# Side-chain substitutions in a minibinder against a SUKH-4 immunity protein

A glutamine set in a loop, amid acidic side chains and small hydrophobic patches, distinguishes the site considered here. It belongs to the target, a SUKH-4 immunity protein from an actinomycete toxin-antitoxin system.

Target sequence: MLFDITRSELADIFGESRLTTLPATAFPPSAADTEGARLLRTVGVPADTLWLRELDEERGTLPLVQDVVDVEEFEDASPDAGEWPVIGWLLNAHLALDPRSGKVYAFDADEETAQALHTDVSSLIQVTLRFQRLLEEFTFSSSSSSSSSDDSDEEADFERLERETERIRQETSSVDPLPFQDDETAWTVISEEIAAGQRFEGDSPGGRALHG

Starting minibinder, 71 residues: MSKRALRKLLRELFKRVREAVASGDPEVIEELRELVEEVRDYIEKHVGDPEFKKDMLEFAERLFKLLRRGQ

Modelled complex:
């Protein structure tokens, strides 16, 4: 695994009650023994993540790529991509685990593109963790309840927010080159939206400051 | 316009709004305000997906708030 992520580390950050794992029966046989599937079964993710896929209540299994997109329209998809389990979605793309390579692919039905987004599931969890923590903890000094903001304080806050998103990009890319490989990846788009003050929940410090 | 293109437009506008507010040039600020208004009107009229529409209108409102503070 590219990132050494443990359940206890996630529980220390988010609390045990916020962590969600997938059951072993969620995965098709082709993917059940992968390191990525093991990680999703044992470590999990925060329940309020940007991408977590819910299971089909009737079947208790993850959908396959062929269940959610027309694979024949994807010229850059692997021939067997239709059989890959969908573990989540991000922006307009379904995230699928390739059992052979261990990579996570983004399938965007609107653009009809299939792009390798993470070298492995540990990379997906790590980037998710970094941005979710930023969204929950970032504070805007210009919005202090006891002071009127001025333009220079607000600009400094956005410069600081941009530096935080750039740190996540640089530290991620030093280990996994895929999530930020170009200006159009889902993570590049999300990173820039967060840097613009988007995606903050209303009950977070940043969300209260931005929404008033 | 596609969802991807609209997201990209709003991110580009955010960068330009920050630059204009930092410079304090009132002509550029007014030009950007007019452009953001056109984009908001486009979103109101042409975006059908309700969650995407809500997200994009919130982004446009962010741009207006920054532009007002730059005056």
């Amino acid at each position: 695994m590219l990132f050494d992520i443990t359940r206890s580390e996630l529980a220390d950050i988010f609390g045990e009650s916020r962590l969600t794992t997938l059951p072993a029966t969620a995965f098709p046989p082709s993917a059940a023994d992968t390191e990525g599937a093991r990680l999703l079964r044992t470590v999990g993710v925060p329940a309020d993540t940007l991408w977590l896929r819910e299971l089909d209540e009737e079947r208790g299994t993850l959908p396959l790529v062929q269940d959610v997109v027309d694979v024949e329209e994807f010229e850059d998809a692997s021939p067997d991509a239709g059989e890959w389990p969908v573990i989540g979605w991000l922006l307009n793309a379904h995230l699928a685990l390739d059992p052979r390579s261990g990579k996570v692919y983004a399938f965007d039905a609107d653009e009809e593109t299939a792009q390798a987004l993470h070298t492995d599931v540990s990379s997906l969890i790590q980037v998710t963790l970094r941005f979710q923590r930023l969204l929950e903890e970032f504070t805007f000094s210009s919005s202090s309840s006891s002071s009127s903001s001025d333009d220079s304080d607000e600009e400094a806050d956005f410069e600081r927010l941009e530096r935080e998103t750039e740190r996540i990009r640089q530290e991620t890319s030093s280990v996994d080159p895929l999530p930020f490989q170009d200006d159009e990846t889902a993570w590049t788009v999300i990173s820039e939206e967060i840097a613009a003050g988007q995606r903050f929940e209303g009950d977070s410090p940043g969300g209260r400051a931005l929404h008033g | 316009m596609s969802k991807r293109a609209l997201r990209k437009l709003l991110r580009e506008l955010f960068k330009r709004v920050r630059e204009a507010v930092a410079s304090g040039d009132p002509e550029v600020i007014e030009e950007l305000r007019e452009l953001v208004e056109e984009v908001r009107d486009y979103i109101e009229k042409h975006v059908g997906d309700p969650e995407f529409k809500k997200d994009m209108l919130e982004f446009a409102e962010r741009l207006f708030k920054l532009l007002r503070r730059g005056q």

However plausible, all structures and binding effects described here are computed rather than measured.

The glutamine, Gln198, initially lies against Phe59 in the binder's third helix. From the binder's first helix, Arg4, Arg7, Lys8, Arg11 and Arg18 pair with target glutamates, while Phe14 rests on the target's Phe158, Ala195 and Ala196. Each trial mutates the best binder so far, called the reference, and is compared with it.

## 1. L10I and F59Y

The predicted effect of L10I with F59Y on binding is favorable. In helix 1, Leu10 has no persistent partner, whereas Ile10 grazes target Gln198. Tyr59 keeps its ring against Gln198 but leaves target Ala196.

The binder also shifts: its Phe14 moves from target Phe158 to Gln198, its Arg62 hydrogen-bonds to the Gln198 backbone, and its Lys8 loses a salt bridge. Gathering around the glutamine may explain the gain, although this trial cannot apportion credit. Both mutations are carried forward.

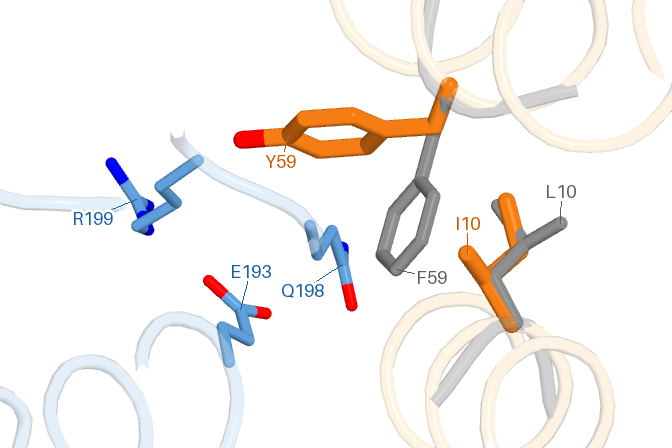
L10I and F59Y near target Glu193, Gln198 and Arg199, with the old binder laid onto the new pose, old side chains gray, new ones orange and target residues blue. Each close-up shows one of several predicted models, with close polar atoms joined by dashes; the text follows the consensus of the predictions, so the two can differ.

## 2. K3R and F52D

Upon K3R and F52D, the complex is predicted to form far less readily. In the reference, Lys3 of helix 1 lies against target Asn92 and forms a salt bridge with Asp110, while Phe52 of helix 3 brushes Asn92. The variant cannot be placed reliably. Since arginine preserves the charge, the new aspartate near an acidic surface is a plausible, unproven cause.

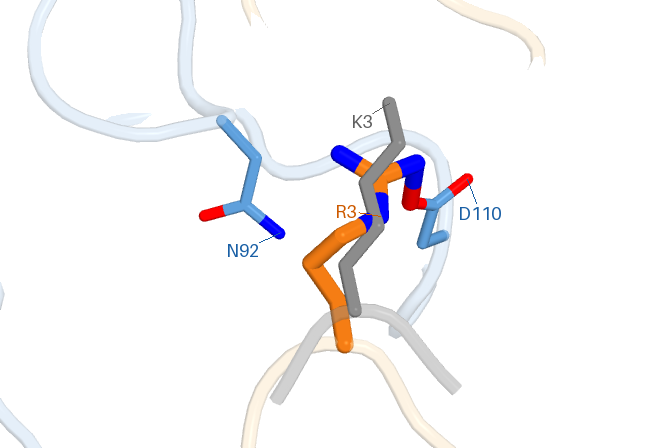
K3R beside target Asn92 and Asp110.

## 3. Y59Q

Checked in silico, Y59Q looks like a large downgrade. Gln59 hydrogen-bonds to target Gln198 in place of the ring's packing, and binder Arg62 loses its bond to that residue's backbone. A broad aromatic face apparently supports this loop better than a flexible amide, so Tyr59 stays.

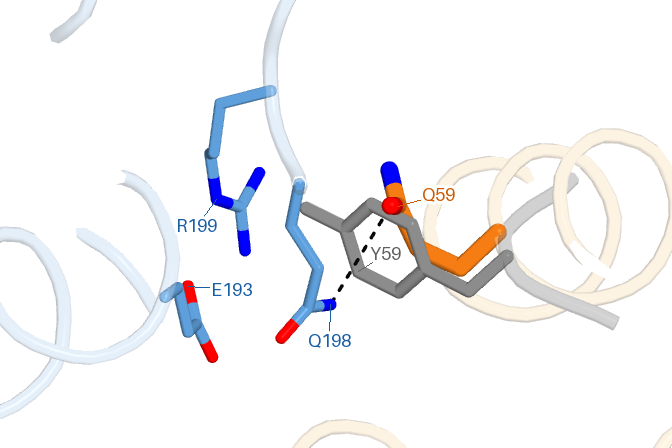
Y59Q with target Glu193, Gln198 and Arg199.

## 4. F14S and R62L

F14S with R62L is a large loss for modelled binding. Binder Phe14 normally covers target Gln198. Arg62 hydrogen-bonds to the target backbone at Gln198 and Phe200, pairs with Glu201 and leans on His211. No dependable arrangement emerges for the variant. Serine lacks the ring and leucine the charge and side-chain hydrogen bonds, so either could be responsible.

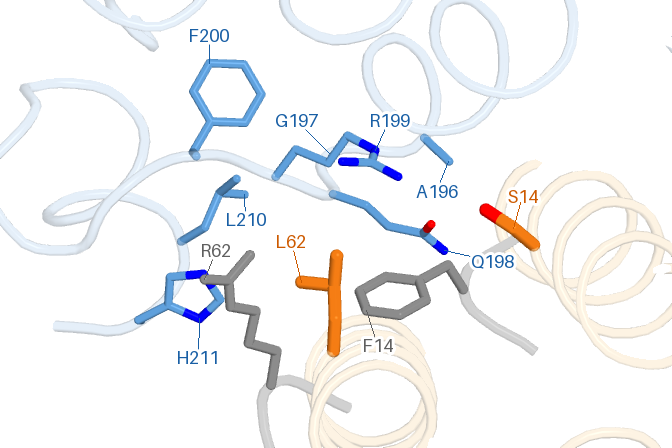
F14S and R62L around target Gln198, Phe200 and His211.

## 5. R7K and Y59F

By the model's reckoning, the variant with R7K and Y59F binds far more weakly than the reference. Arg7 in helix 1 ordinarily rests on target Leu91, hydrogen-bonds to Asn92 and pairs with Glu193, despite the target's nearby Arg199. The variant's placement is uncertain. Phenylalanine preserves a ring at position 59, whereas lysine gives up the branched guanidinium group, but this pair does not separate their effects.

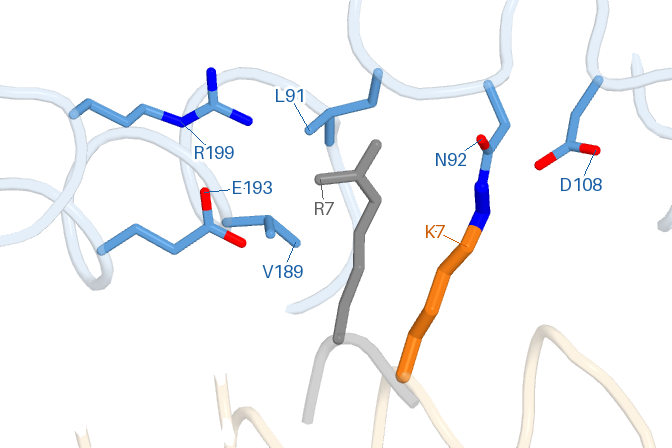
R7K among target Leu91, Asn92, Glu193 and Arg199.

## 6. R18I and R69K

Predicted binding after R18I and R69K is weaker. Ile18 retains the arginine's contact with target Phe158 but carries no charge. Near the end of helix 3, Lys69 exchanges a salt bridge with target Glu154 for a hydrogen bond to the Ala209 backbone. Poorer charge complementarity may be the cost, and the pair is dropped.

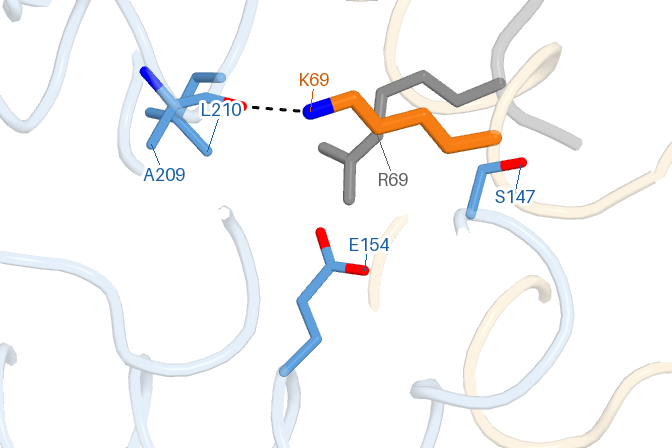
R69K near target Glu154, Ala209 and Leu210.

## 7. K65H

The computed effect of K65H on binding is unfavorable. Both side chains, on helix 3, lie against target His211, and histidine adds hydrogen bonds to the backbone of His211 and Gly212. However, binder Arg69 loses its salt bridge with target Glu154, and binder Glu58 approaches target Glu201. These electrostatic costs may outweigh the added bonds.

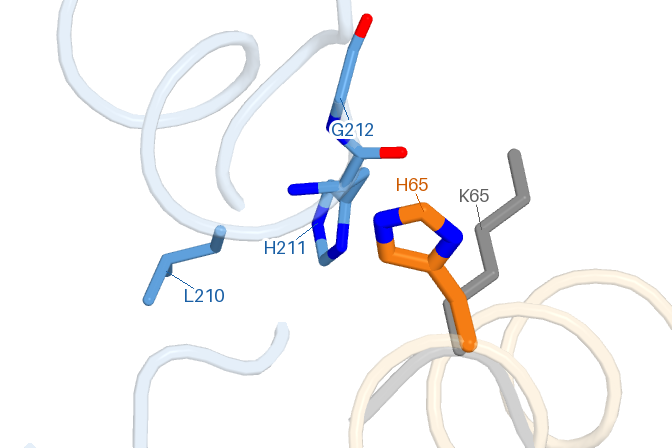
K65H beside target Leu210, His211 and Gly212.

## 8. A60M

Upon A60M, the complex is expected to form about as readily as before. Neither side chain at this helix 3 position makes lasting contact with the target, which probably explains why added bulk achieves little. The reference keeps Ala60.

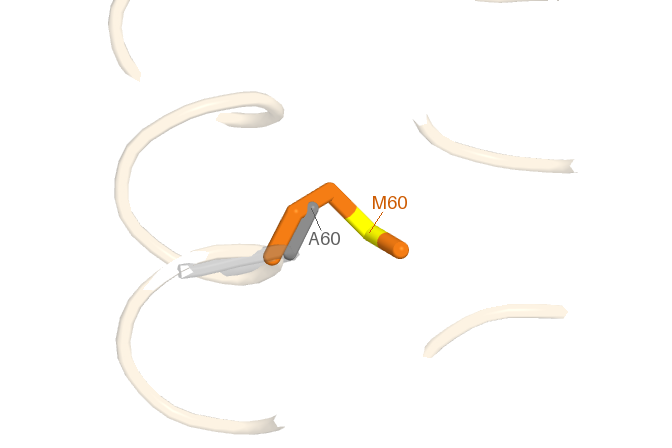
A60M, with no target residue close enough to be drawn.

## 9. F14T and R18M

Examined computationally, F14T with R18M appears to be a severe downgrade. The original residues sit one turn apart in helix 1, against target Gln198 and Phe158 respectively, and the variant finds no convincing position. Both replacements of Phe14 so far are small and polar, suggesting that its ring matters, although each comes with a second mutation.

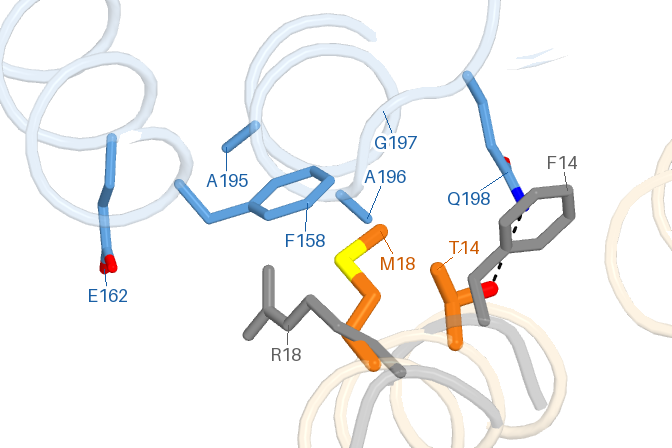
F14T and R18M near target Phe158, Glu162 and Gln198.

## 10. E51R

E51R is a predicted gain for binding. Glu51 in helix 3 has no stable target partner, whereas Arg51 reaches the target's Trp89, on a strand. Arginine packs well against aromatic rings, and the charge reversal may also suit this acidic target. The mutation joins the reference.

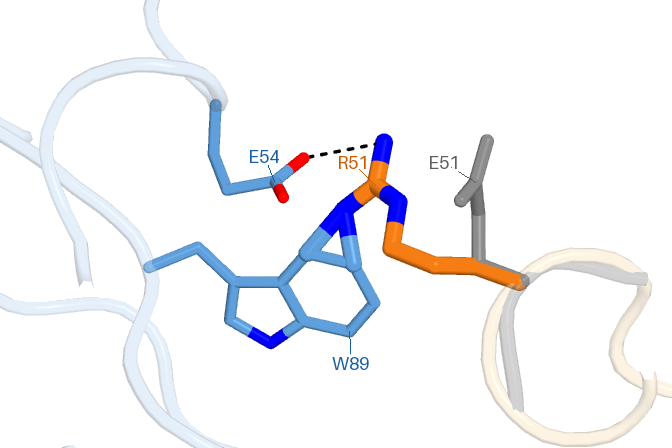
E51R with target Glu54 and Trp89.

## 11. R18E and R62K

As modelled, the variant with R18E and R62K is a much weaker binder than the reference. Arg18 in the reference touches target Phe158 and hydrogen-bonds to the Ala196 backbone, while Arg62 engages target Gln198, Phe200, Glu201 and His211. The variant yields no trustworthy complex. Lysine probably cannot serve all those partners, but the charge reversal at position 18 confounds that reading.

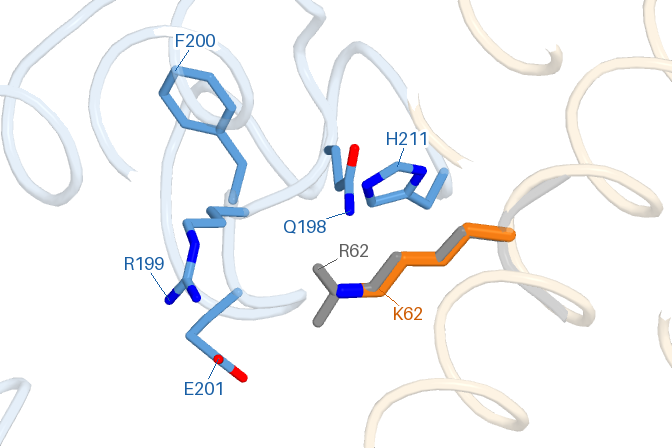
R62K near target Gln198, Phe200, Glu201 and His211, with the variant laid onto the earlier design's pose.

## 12. R18E

Computed binding after R18E alone is far weaker. No reliable structure shows what becomes of the contacts with target Phe158 and Ala196. Repulsion is a reasonable inference, since the target's Glu155 and Glu162 pair with Arg18 in the starting design. This mutation could by itself account for the preceding result.

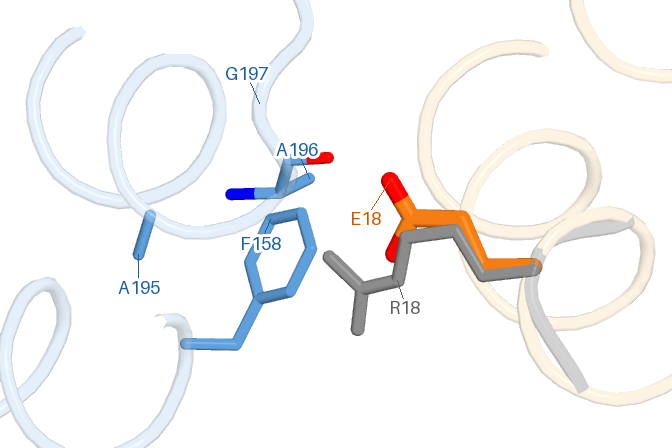
R18E near target Phe158 and Ala196, with the variant laid onto the earlier design's pose.

## 13. R18E and R69N

The predicted effect of R18E with R69N is strongly unfavorable. Asparagine removes the charge that pairs with target Glu154, and the binder again lacks a well-defined position. Because R18E is so damaging alone, little can be learned about Asn69.

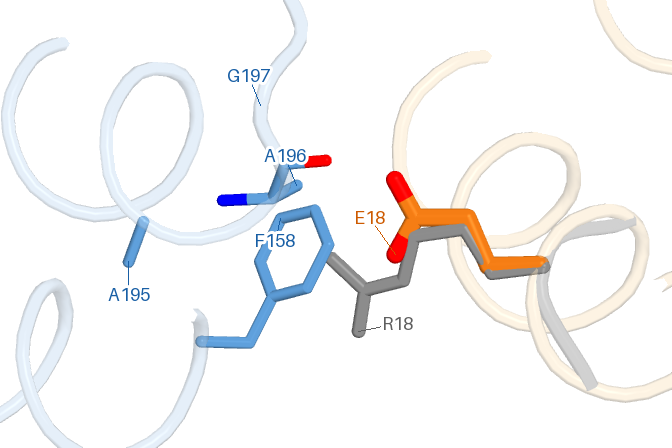
R18E beside target Phe158, Ala195 and Ala196, with the variant superimposed on the earlier design's pose.

## 14. Y59F and R62V

Upon Y59F and R62V, the modelled complex forms much less readily. Phe59 lies against target Ala196 and Gln198, but Val62 only skims the surface, without arginine's hydrogen bonds or salt bridge. The binder shifts, its Phe14 returning from target Gln198 to Phe158 and its Lys3 leaving target Asp110. This partial return to the starting arrangement suggests that Tyr59, Arg62 or both maintain the newer one.

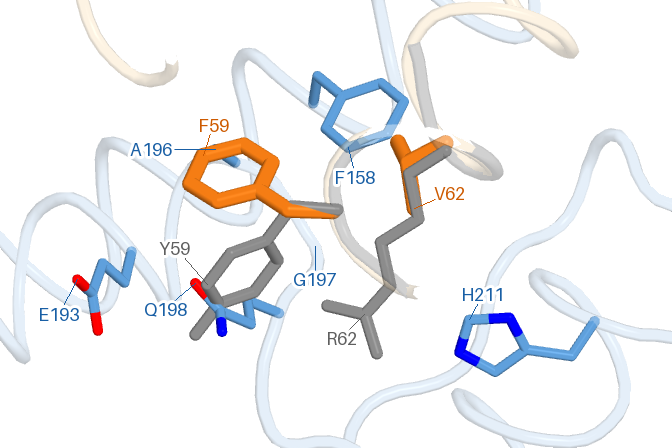
Y59F and R62V near target Phe158, Ala196, Gln198 and His211, with the old binder laid onto the new pose.

## 15. I10L

Tested in silico, I10L looks like a major downgrade. Ile10 makes only glancing contact with target Gln198, yet restoring leucine leaves the binder without a reliable placement. That contact does not explain so large an effect; isoleucine's branching close to the backbone may shape neighboring side chains.

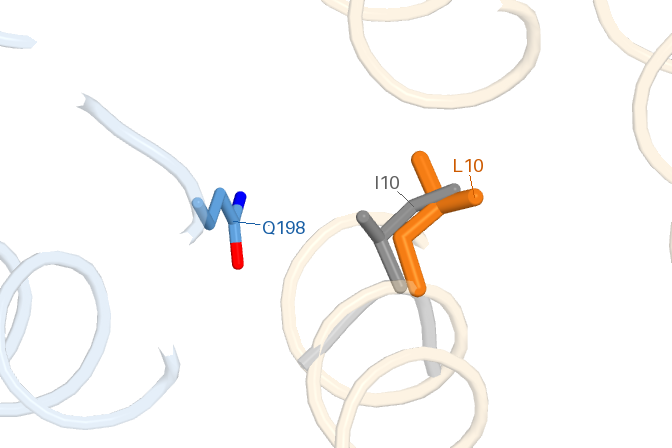
I10L beside target Gln198, with the variant laid onto the earlier design's pose.

## 16. R7K

R7K is a large loss for predicted binding. Arg7 in the reference spans target Leu91 and Glu193, whereas the lysine variant has no credible bound arrangement. Positive charge alone therefore seems insufficient, and arginine's reach or flat guanidinium group is probably needed. This could also explain trial 5.

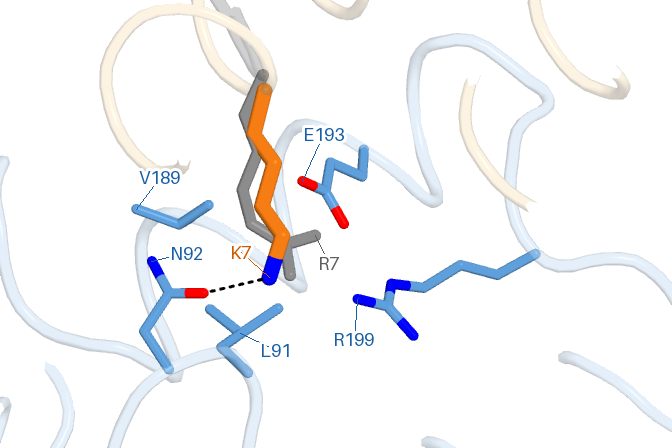
R7K with target Leu91, Asn92, Glu193 and Arg199.

## 17. I10Y

By the model's estimate, the I10Y variant binds far more weakly than the reference. Isoleucine's light touch on target Gln198 gives way to an uncertain complex. As both leucine and tyrosine fare badly, position 10 appears to depend on a particular shape more than on bulk.

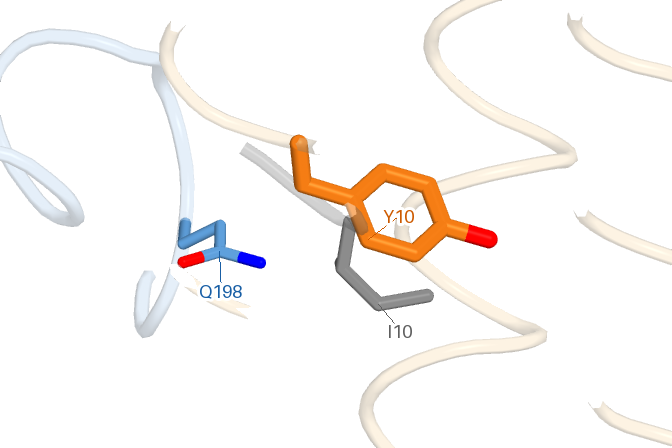
I10Y next to target Gln198.

## 18. L66I and R69K

Expected binding after L66I and R69K is stronger. In helix 3, Leu66 merely brushes target Leu210, whereas Ile66 settles against His211. Lys69 gives up the salt bridge with target Glu154 and lightly contacts the target's end, from Arg208 to Gly212. Better packing may offset the lost bridge, but neither mutation is tested alone, and R69K also occurs in the unfavorable trial 6. Both are kept.

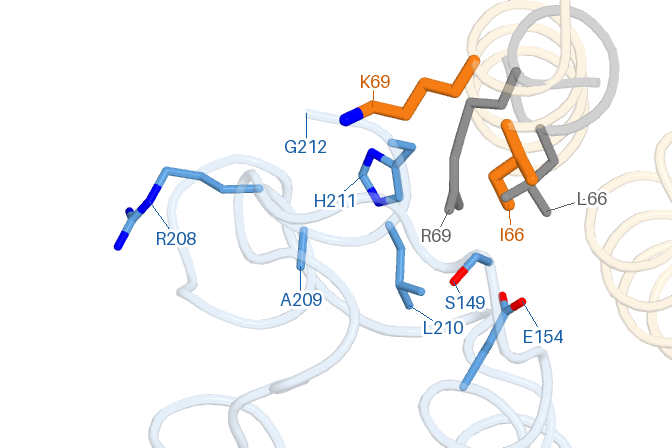
L66I and R69K near target Glu154, Leu210 and His211.

## The resulting design and the target's preferences

The best design comes from trial 18 and carries L10I, E51R, F59Y, L66I and R69K. It is predicted to bind far better than the start, with a confidently modelled interface.

Final sequence: MSKRALRKLIRELFKRVREAVASGDPEVIEELRELVEEVRDYIEKHVGDPRFKKDMLEYAERLFKILRKGQ

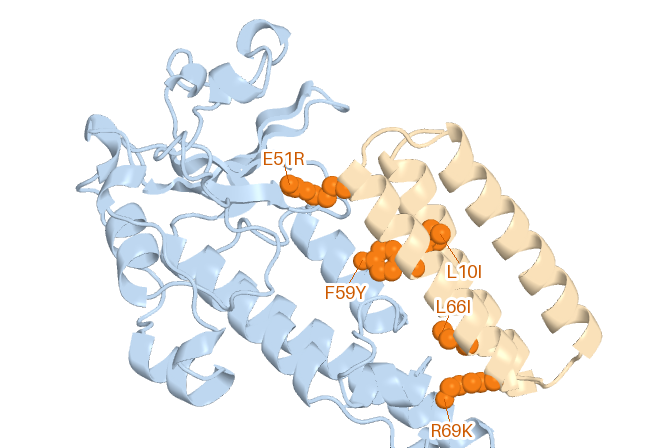
The final complex, with the target pale blue, the binder pale orange and side chains that differ from the start as orange spheres.

The predictions favor a binder that surrounds target Gln198 with aromatic rings at positions 14 and 59, isoleucine at 10, and an arginine at 62 that engages the loop backbone and target Glu201. Single mutations support Ile10 and Tyr59, whereas the case for Phe14 and Arg62 rests on contacts and paired mutations.

Around this center, they favor long, basic side chains. Binder Lys3, Arg4 and Arg11 pair with target carboxylates, while Arg7, Arg18 and Arg51 lie against target Leu91, Phe158 and Trp89 respectively. Binder Lys65 and Ile66 complete the interface at target His211.

The predictions argue against glutamate at binder position 18, glutamine at 59 and histidine at 65, even though the last two form new hydrogen bonds. They also disfavor two seemingly conservative exchanges, lysine for Arg7 and leucine for Ile10.